# Fitting a two-helix minibinder to a DUF1320 protein

The surface this binder covers is built mostly from helices, with loops at its edges, and it mixes nonpolar side chains with charges of both signs. It belongs to a DUF1320 domain-containing protein from Paenibacillaceae, and the sequence may represent just one domain.

Target sequence: MANKILTTETYHEEVRGRLGVTEDVISNVDIDALSVLPIAEAKVIADVPDYAELVDDDRNYVYAAAVNMVAAILAPSMTARIAKSKKDFDFSIENQVVDWRARGIQLVDDAYALIDLISTVTPSADAPIFGVAGPTRFKERRRC

The binder, 65 residues long, lays two helices across this surface.

Starting binder: GEDDEFEEALLKRFEEDVKWLKEILEKNGKGDPEEAEKIIKSLMDEYKEFIEDIDKRKKKRKKKR

The two are predicted to dock like this:
Amino acid sequence: MANKILTTETYHEEVRGRLGVTEDVISNVDIDALSVLPIAEAKVIADVPDYAELVDDDRNYVYAAAVNMVAAILAPSMTARIAKSKKDFDFSIENQVVDWRARGIQLVDDAYALIDLISTVTPSADAPIFGVAGPTRFKERRRC
Amino acid sequence: GEDDEFEEALLKRFEEDVKWLKEILEKNGKGDPEEAEKIIKSLMDEYKEFIEDIDKRKKKRKKKR
């Protein structure tokens, strides 16, 4: 299945970088799994349906948001994956210092912050029309 | 309407994690079965809280006012 947003040759390393892990913990196959990558992209696309037409900074924002969403799906499983990688379950559990749930939530929040920077995502309250800044600066209806 | 396949993906990953942990404990013959169950329960609680936090954020984004 072809990727919709994560089309570079570097996205696997970017996902692993968000989690701070190596390929032996999270492989390229793990990232590309049907339960991971397509689902993360779909979540971003739900907020950014015009992803394919984005350019410049907007494209960088949607790309980074998708990387973060992929990493977020994988984040809560990291405790088990590290233990499996080490073949020493008790040692790995006792030495888990990263709060992977909190890490995953931060990745989701960062993805939404990036999405909110995209100029086409929502009519921003910052979009000036006349006079006073704010969501009601335009008195005219945009859907007429 | 709106299906959140993201939360379903997380549940699938949790099920895989539990399967891996049970297999590791079974193959190695290590550990007290009671300790293994406590660890699996802790993992289940982590996933449950994570899914709840995701759902909260989804609702906030839909309820823009």

Every structure here is modelled, and every effect on binding is a computed judgment of that model's interface, with nothing measured. Each trial alters the current lead, the best design so far, and is compared with it.

## Arginine 13 to serine

What happens when arginine 13, in the binder's first helix, shrinks to serine? The change is predicted to weaken binding. Arg13 hydrogen-bonds to the target's Ser35 and rests against Val36 and Ile73, although it also sits near the like-charged Arg81. The variant cannot be placed reliably, but serine is probably too small and polar to cover those nonpolar neighbours. The starting design stays in front.

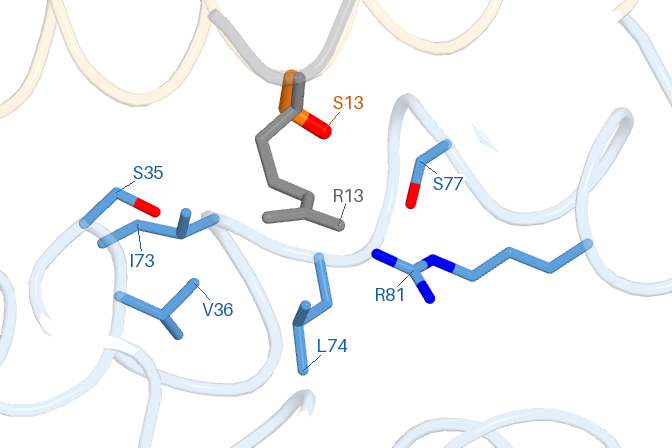
Arginine 13 to serine near the target's Ser35, Val36, Ile73 and Arg81, with the old side chain gray, the new one orange and target residues blue. Only one of the repeated predictions is pictured each time, with dashes for its possible hydrogen bonds; the text goes by what most predictions agree on, which may be fewer bonds.

## Glutamate 5 to phenylalanine, isoleucine 54 to arginine

How does the binder fare with glutamate 5 changed to phenylalanine and isoleucine 54 to arginine? It comes out far behind in the prediction, and both changes are dropped. Glu5, in the first helix, only grazes the target's Ile39, while Ile54, in the second, nestles against Ile105 and Val108. A charge on that greasy patch is a plausible problem, but the changes come together and leave no dependable model to inspect.

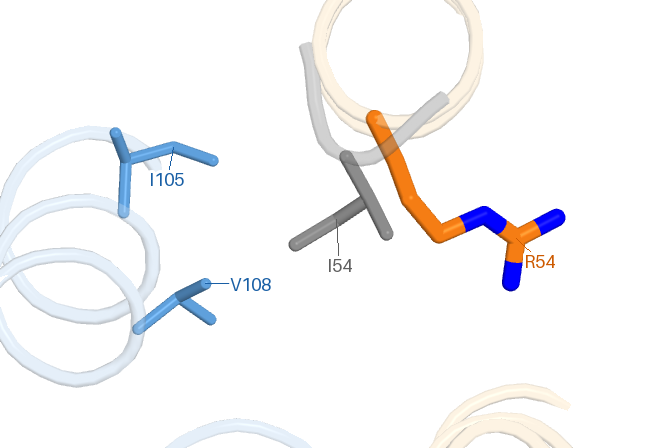
Isoleucine 54 to arginine, with the variant laid onto the earlier pose beside the target's Ile105 and Val108.

## Glutamate 26 to lysine

Does reversing a charge in the first helix, glutamate 26 to lysine, matter? Predicted binding is essentially unchanged. Neither side chain makes lasting contact with the target, which probably explains the indifference. The binder's Leu21 loses touch with the target's Phe89 at no evident cost, and the current lead keeps its glutamate.

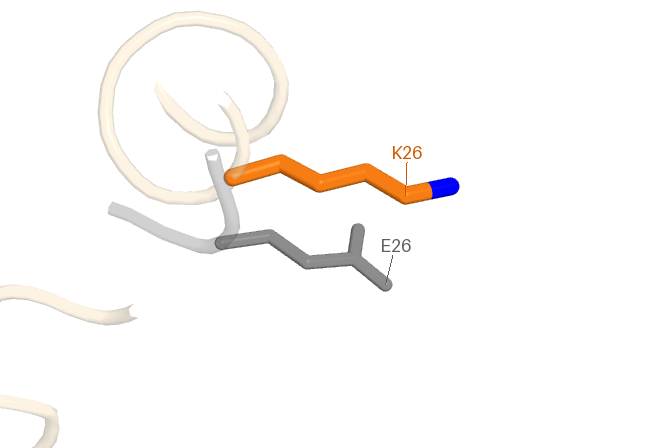
Glutamate 26 to lysine, with no target residue near enough to draw.

## Phenylalanine 6 to serine, arginine 13 to glutamine

What about changing phenylalanine 6 to serine and arginine 13 to glutamine? The pair is predicted to impair binding severely and is discarded. The binder's Phe6 lies among the target's Ile39, Lys43, Met69 and Ile73, a space serine could hardly fill. Glutamine also shortens the side chain beside the target's Val36 while keeping it polar. Either loss could contribute, and the variant's position on the target is uncertain.

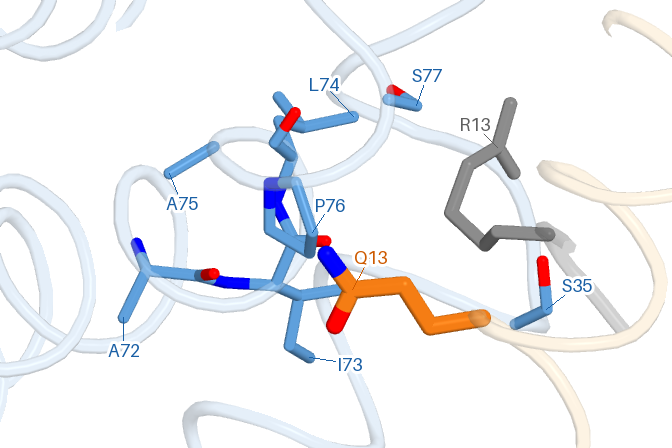
Arginine 13 to glutamine, with the variant overlaid on the earlier pose near the target's Ser35, Ile73 and Ser77.

## Glutamate 46 to tryptophan, arginine 57 to phenylalanine

What do glutamate 46 to tryptophan and arginine 57 to phenylalanine do in the second helix? Together they are predicted to weaken binding, so neither stays. Glu46 forms a salt bridge with the target's Arg101, though it lies near the like-charged Asp99. Arg57 bridges to the target's Asp109 and leans on Ile105. Aromatic rings cannot reproduce those charge pairs, but with no trustworthy pose, the cost cannot be assigned to either change.

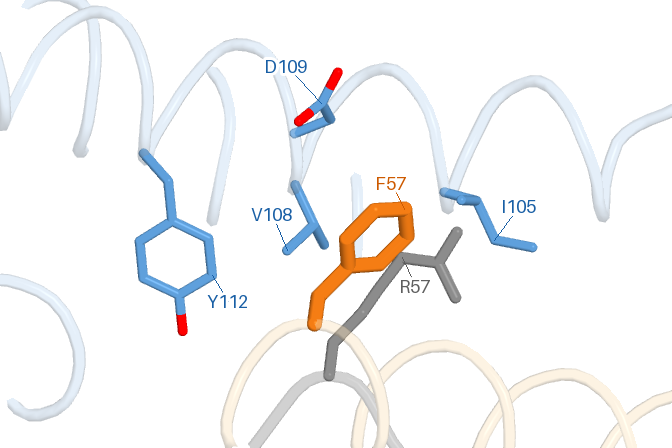
Arginine 57 to phenylalanine beside the target's Ile105, Val108, Asp109 and Tyr112.

## Glutamate 5 to arginine, arginine 13 to proline

Where do glutamate 5 to arginine and arginine 13 to proline leave the design? It comes out behind in the prediction and is set aside, again without a reliable placement. Glu5 has little contact to lose. Proline lacks the backbone hydrogen a helix uses for hydrogen bonding, so it may distort the first helix while also uncovering the target's Val36 and Ile73. The trial does not separate the two changes.

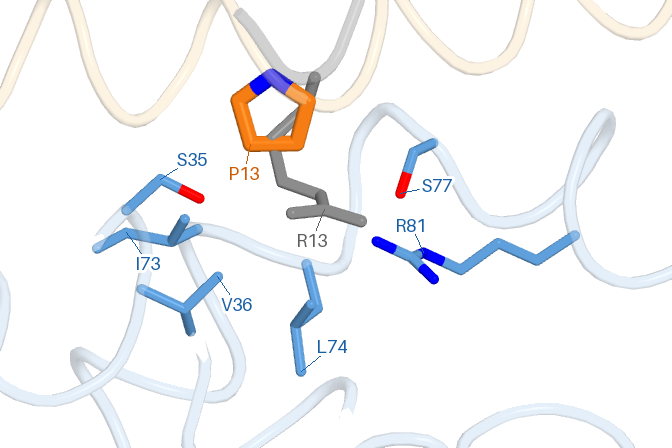
Arginine 13 to proline near the target's Ser35, Val36, Ile73 and Arg81.

## Serine 42 to isoleucine, glutamate 46 to serine

What follows from serine 42 to isoleucine and glutamate 46 to serine, one turn apart in the second helix? The pair is predicted to strengthen binding and becomes the current lead.

Ser42 has no persistent partner, whereas Ile42 brushes the target's Thr79. Ser46 gives up the salt bridge to the target's Arg101, now only skimming it and Pro76, but also removes the negative charge near Asp99. The binder shifts: its Leu43 meets the target's Ala80 and its Phe50 meets Ala72, while its Ile39 leaves Phe89. Reduced repulsion and a better seating may both help, though neither change can claim the gain alone.

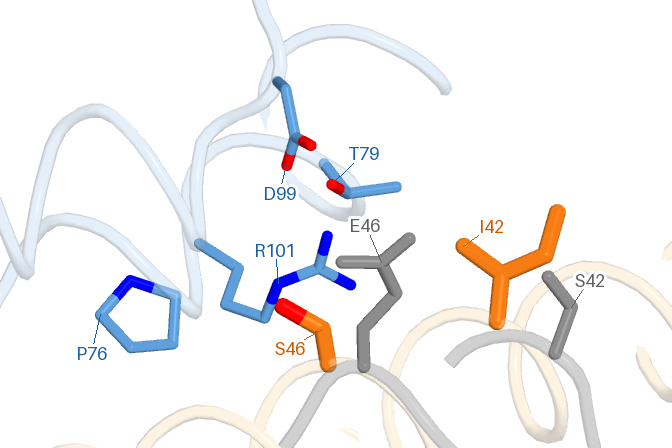
Glutamate 46 to serine and serine 42 to isoleucine, with the target's Pro76, Thr79, Asp99 and Arg101.

## Arginine 57 to glycine

What is the effect of arginine 57 to glycine by itself? It is predicted to impair binding, and arginine stays. In the current lead, Arg57 pairs with the target's Asp109 and lies against Tyr112. Glycine can do neither and tends to loosen helices. The variant's pose is unresolved, but the lost charge pair offers an explanation that also fits the earlier phenylalanine.

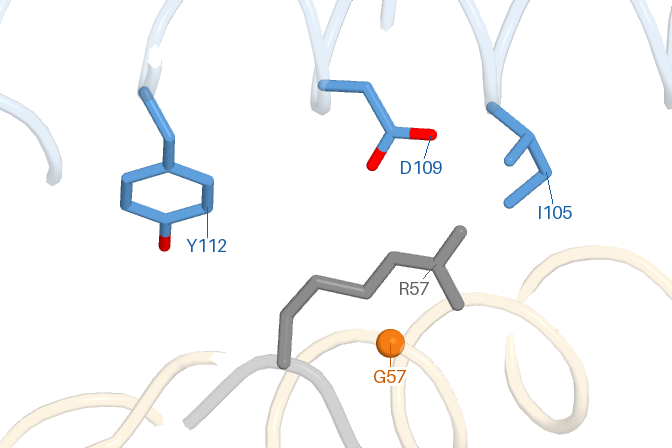
Arginine 57 to glycine beside the target's Ile105, Asp109 and Tyr112.

## Aspartate 3 to glutamate, arginine 13 to leucine

How does the first helix take aspartate 3 to glutamate with arginine 13 to leucine? This design comes out far ahead in the prediction and takes over as the current lead.

Asp3 has a salt bridge to the target's Lys43 that Glu3 does not maintain. Leu13 gives up the hydrogen bond to the target's Ser35, but covers Val36 and Ile73 without putting a positive charge near Arg81. Farther along, the binder's Asp17 gains a hydrogen bond to the target's Ser77, Ile24 reaches Ala83 and Leu25 reaches Phe89. The recently gained contacts with the target's Ala80 and Ala72 disappear.

Position 13 seems to suit a sizeable, uncharged, nonpolar side chain that favors a helix, which would also fit the results with serine, glutamine and proline. Leucine is never tested alone, however, so the gain belongs to the pair.

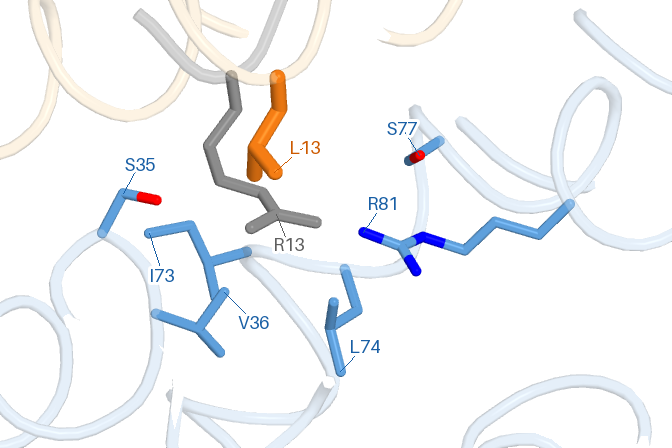
Arginine 13 to leucine among the target's Ser35, Val36, Ile73 and Arg81.

## Isoleucine 24 to leucine, leucine 43 to threonine

What comes of isoleucine 24 to leucine and leucine 43 to threonine? Binding is predicted to weaken, and the current lead stands. Ile24, late in the first helix, touches the target's Ala83, Lys84 and Phe89; leucine keeps Phe89 but trades the others for Lys87. Position 43, in the second helix, makes only glancing contact either way.

Meanwhile, the binder's Asp17 and Asn28 lose hydrogen bonds to the target's Ser77 and Asp88, its Trp20 leaves Arg81, and its Glu35 approaches the like-charged Asp90. These disturbances may outweigh the new packing elsewhere, though either change could be responsible.

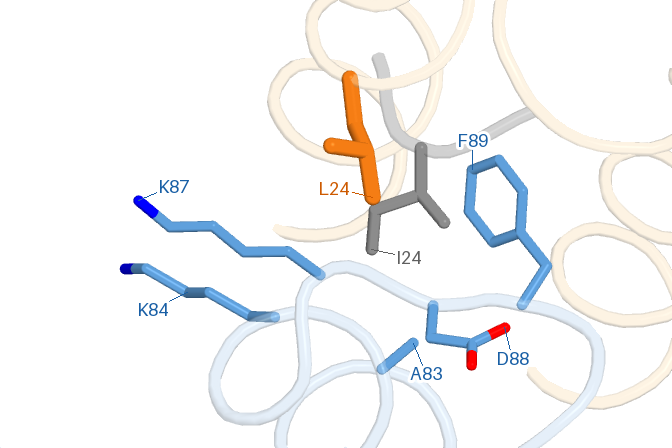
Isoleucine 24 to leucine beside the target's Ala83, Lys84, Lys87 and Phe89.

## Glutamate 49 to lysine

Does a charge reversal in the second helix, glutamate 49 to lysine, matter? This one is predicted to impair binding and is not kept. Lysine still lies along the target's Arg101, but glutamate's salt bridge is gone, which probably accounts for the cost. The binder's Trp20 and Ile24 also lose packing. Unlike position 26, this position has a charged partner on the target.

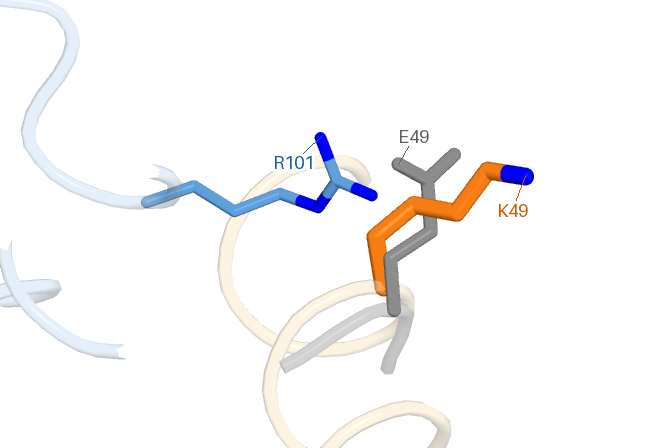
Glutamate 49 to lysine next to the target's Arg101.

## Alanine 9 to tyrosine, tyrosine 47 to serine

What if alanine 9 becomes tyrosine while tyrosine 47 becomes serine? The variant comes out well behind in the prediction and goes no further. Ala9, in the first helix, fits against the target's Ser35 and Ile39, where a ring may be too bulky. Tyr47, in the second, covers the target's Pro76, which serine might leave exposed. With no convincing pose, crowding and lost packing both remain possible.

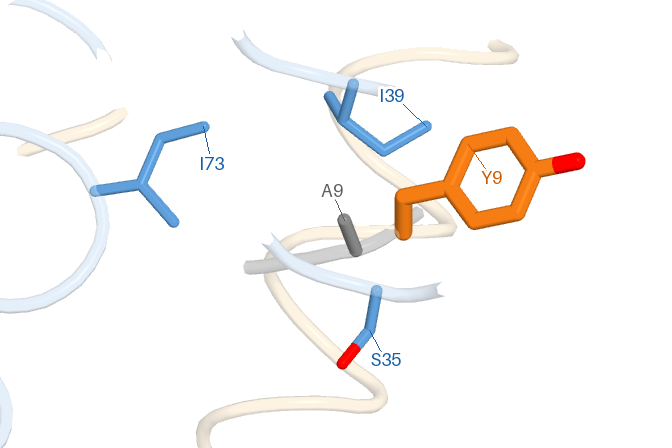
Alanine 9 to tyrosine near the target's Ser35, Ile39 and Ile73.

## Leucine 10 to phenylalanine, leucine 21 to phenylalanine

What happens when leucine 10 and leucine 21, both in the first helix, change to phenylalanine? The pair is predicted to weaken binding, so the leucines stay. Phe10 adds the target's Pro76 to its contact with Ile73, and Phe21 spreads beyond Ala80 and Phe89 to Thr79, Ala83 and Ile93. Yet the binder's Leu13 loses the target's Val36, and Asp17 loses its hydrogen bond to Ser77. One or both rings may gain contacts by pushing their neighbours out of place.

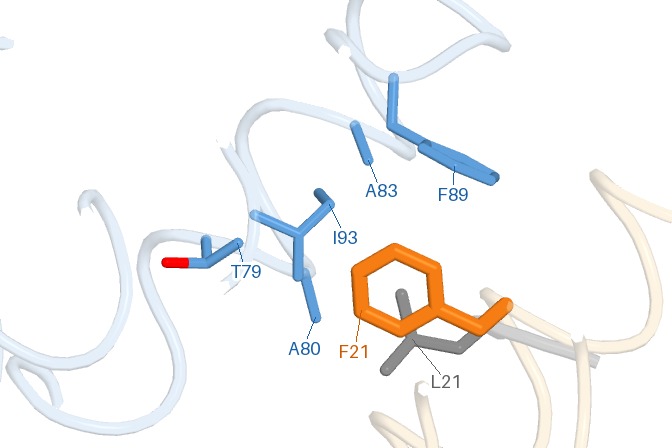
Leucine 21 to phenylalanine among the target's Thr79, Ala80, Ala83, Phe89 and Ile93.

## Arginine 61 to threonine

How does arginine 61 to threonine, near the end of the second helix, play out? It is predicted to impair binding sharply, and arginine is retained. Arg61 forms salt bridges with the target's Asp47 and Asp116 and rests on Tyr112. Short, neutral threonine makes no lasting contact, and the binder's distant Asn28 also loses its hydrogen bond to the target's Asp88. Arginine's reach and charge appear to anchor this end.

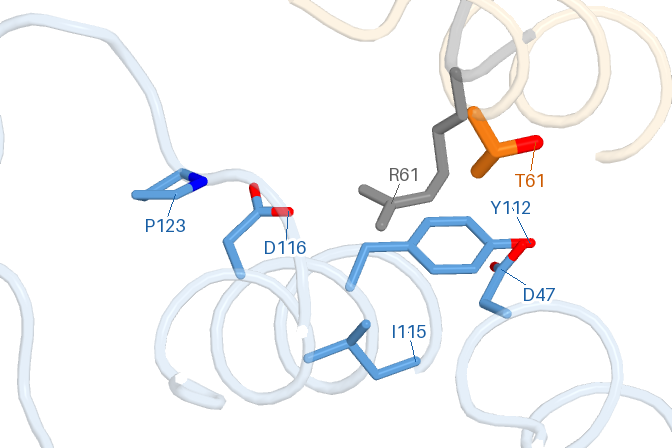
Arginine 61 to threonine near the target's Asp47, Tyr112 and Asp116.

## Phenylalanine 50 to glutamate

And phenylalanine 50 to glutamate, midway along the second helix? The prediction puts it far behind the current lead, which is kept. Phe50 sits among the target's Pro76, Arg101, Gly104 and Ile105. Glutamate lands among Ala72, Pro76, Gly104 and Val108, none of which can balance its charge. The binder shifts, and its Ala9, Leu13 and Asp17 lose contacts. Replacing a ring with a charge in this nonpolar site probably unseats the wider interface.

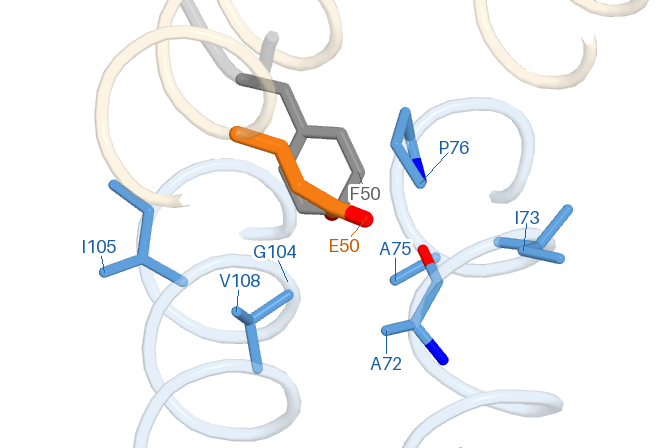
Phenylalanine 50 to glutamate near the target's Ala72, Pro76, Gly104, Ile105 and Val108.

## Leucine 10 to methionine

What does leucine 10 to methionine do in the first helix? It is predicted to improve binding and is carried forward. Leucine presses against the target's Ile73, whereas methionine only brushes Ile73 and Pro76, so local contact does not explain the gain. The binder's Glu2 now meets the target's Ala42 and forms a salt bridge with Lys43, while Leu13 trades Ile73 for Ser35. Flexible methionine may let the helix settle in a way that leucine and rigid phenylalanine do not.

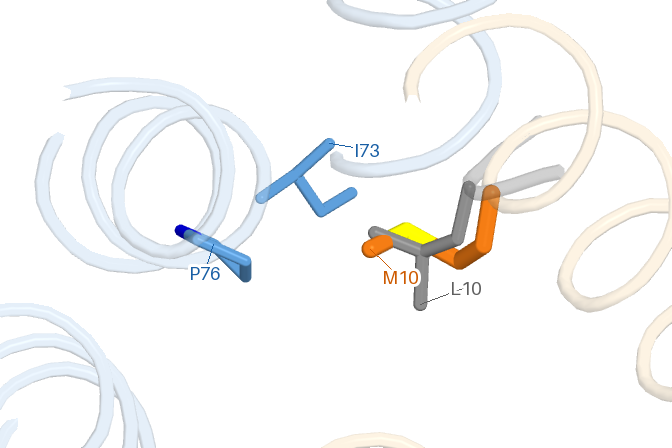
Leucine 10 to methionine beside the target's Ile73 and Pro76.

## The resulting design

The methionine variant is the best design overall, coming out far ahead of the start in the prediction, with a confidently modelled interface. It carries aspartate 3 to glutamate, leucine 10 to methionine, arginine 13 to leucine, serine 42 to isoleucine and glutamate 46 to serine. In this model, the binder's Ile42 lies against the target's Glu94 and Val97, and its Ser46 hydrogen-bonds to Arg101.

Final binder: GEEDEFEEAMLKLFEEDVKWLKEILEKNGKGDPEEAEKIIKILMDSYKEFIEDIDKRKKKRKKKR

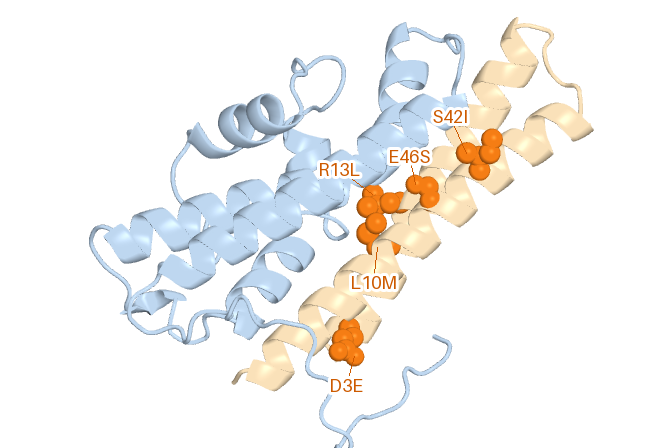
The whole final complex, with the target pale blue, the binder pale orange and the side chains that differ from the start as orange spheres.

## What this target wants from a binder

Along the binder's second helix, the predictions favor an aromatic ring at position 50 against the target's Pro76 and Ile105, a negative charge at 49 for Arg101, and long positive side chains at 57 for Asp109 and at 61 for Asp47 and Asp116. Each is supported by a single change, with the largest effects at 50 and 61.

Along the first helix, they favor flexible methionine at 10 and, on the evidence of paired changes, leucine at 13 beside the target's Val36. Paired changes also suggest keeping the binder's Phe6, Tyr47 and Ile54 over nonpolar target residues, small side chains at 9 and 46, and isoleucine at 24 and 42. The binder's Asp17 hydrogen bond to the target's Ser77 vanishes in several variants predicted to bind more weakly, so it seems worth protecting.

The predictions argue against burying charges in the nonpolar patches, facing the target's arginines with positive side chains, putting proline or glycine at helical contact positions, and adding bulk that displaces neighbouring contacts.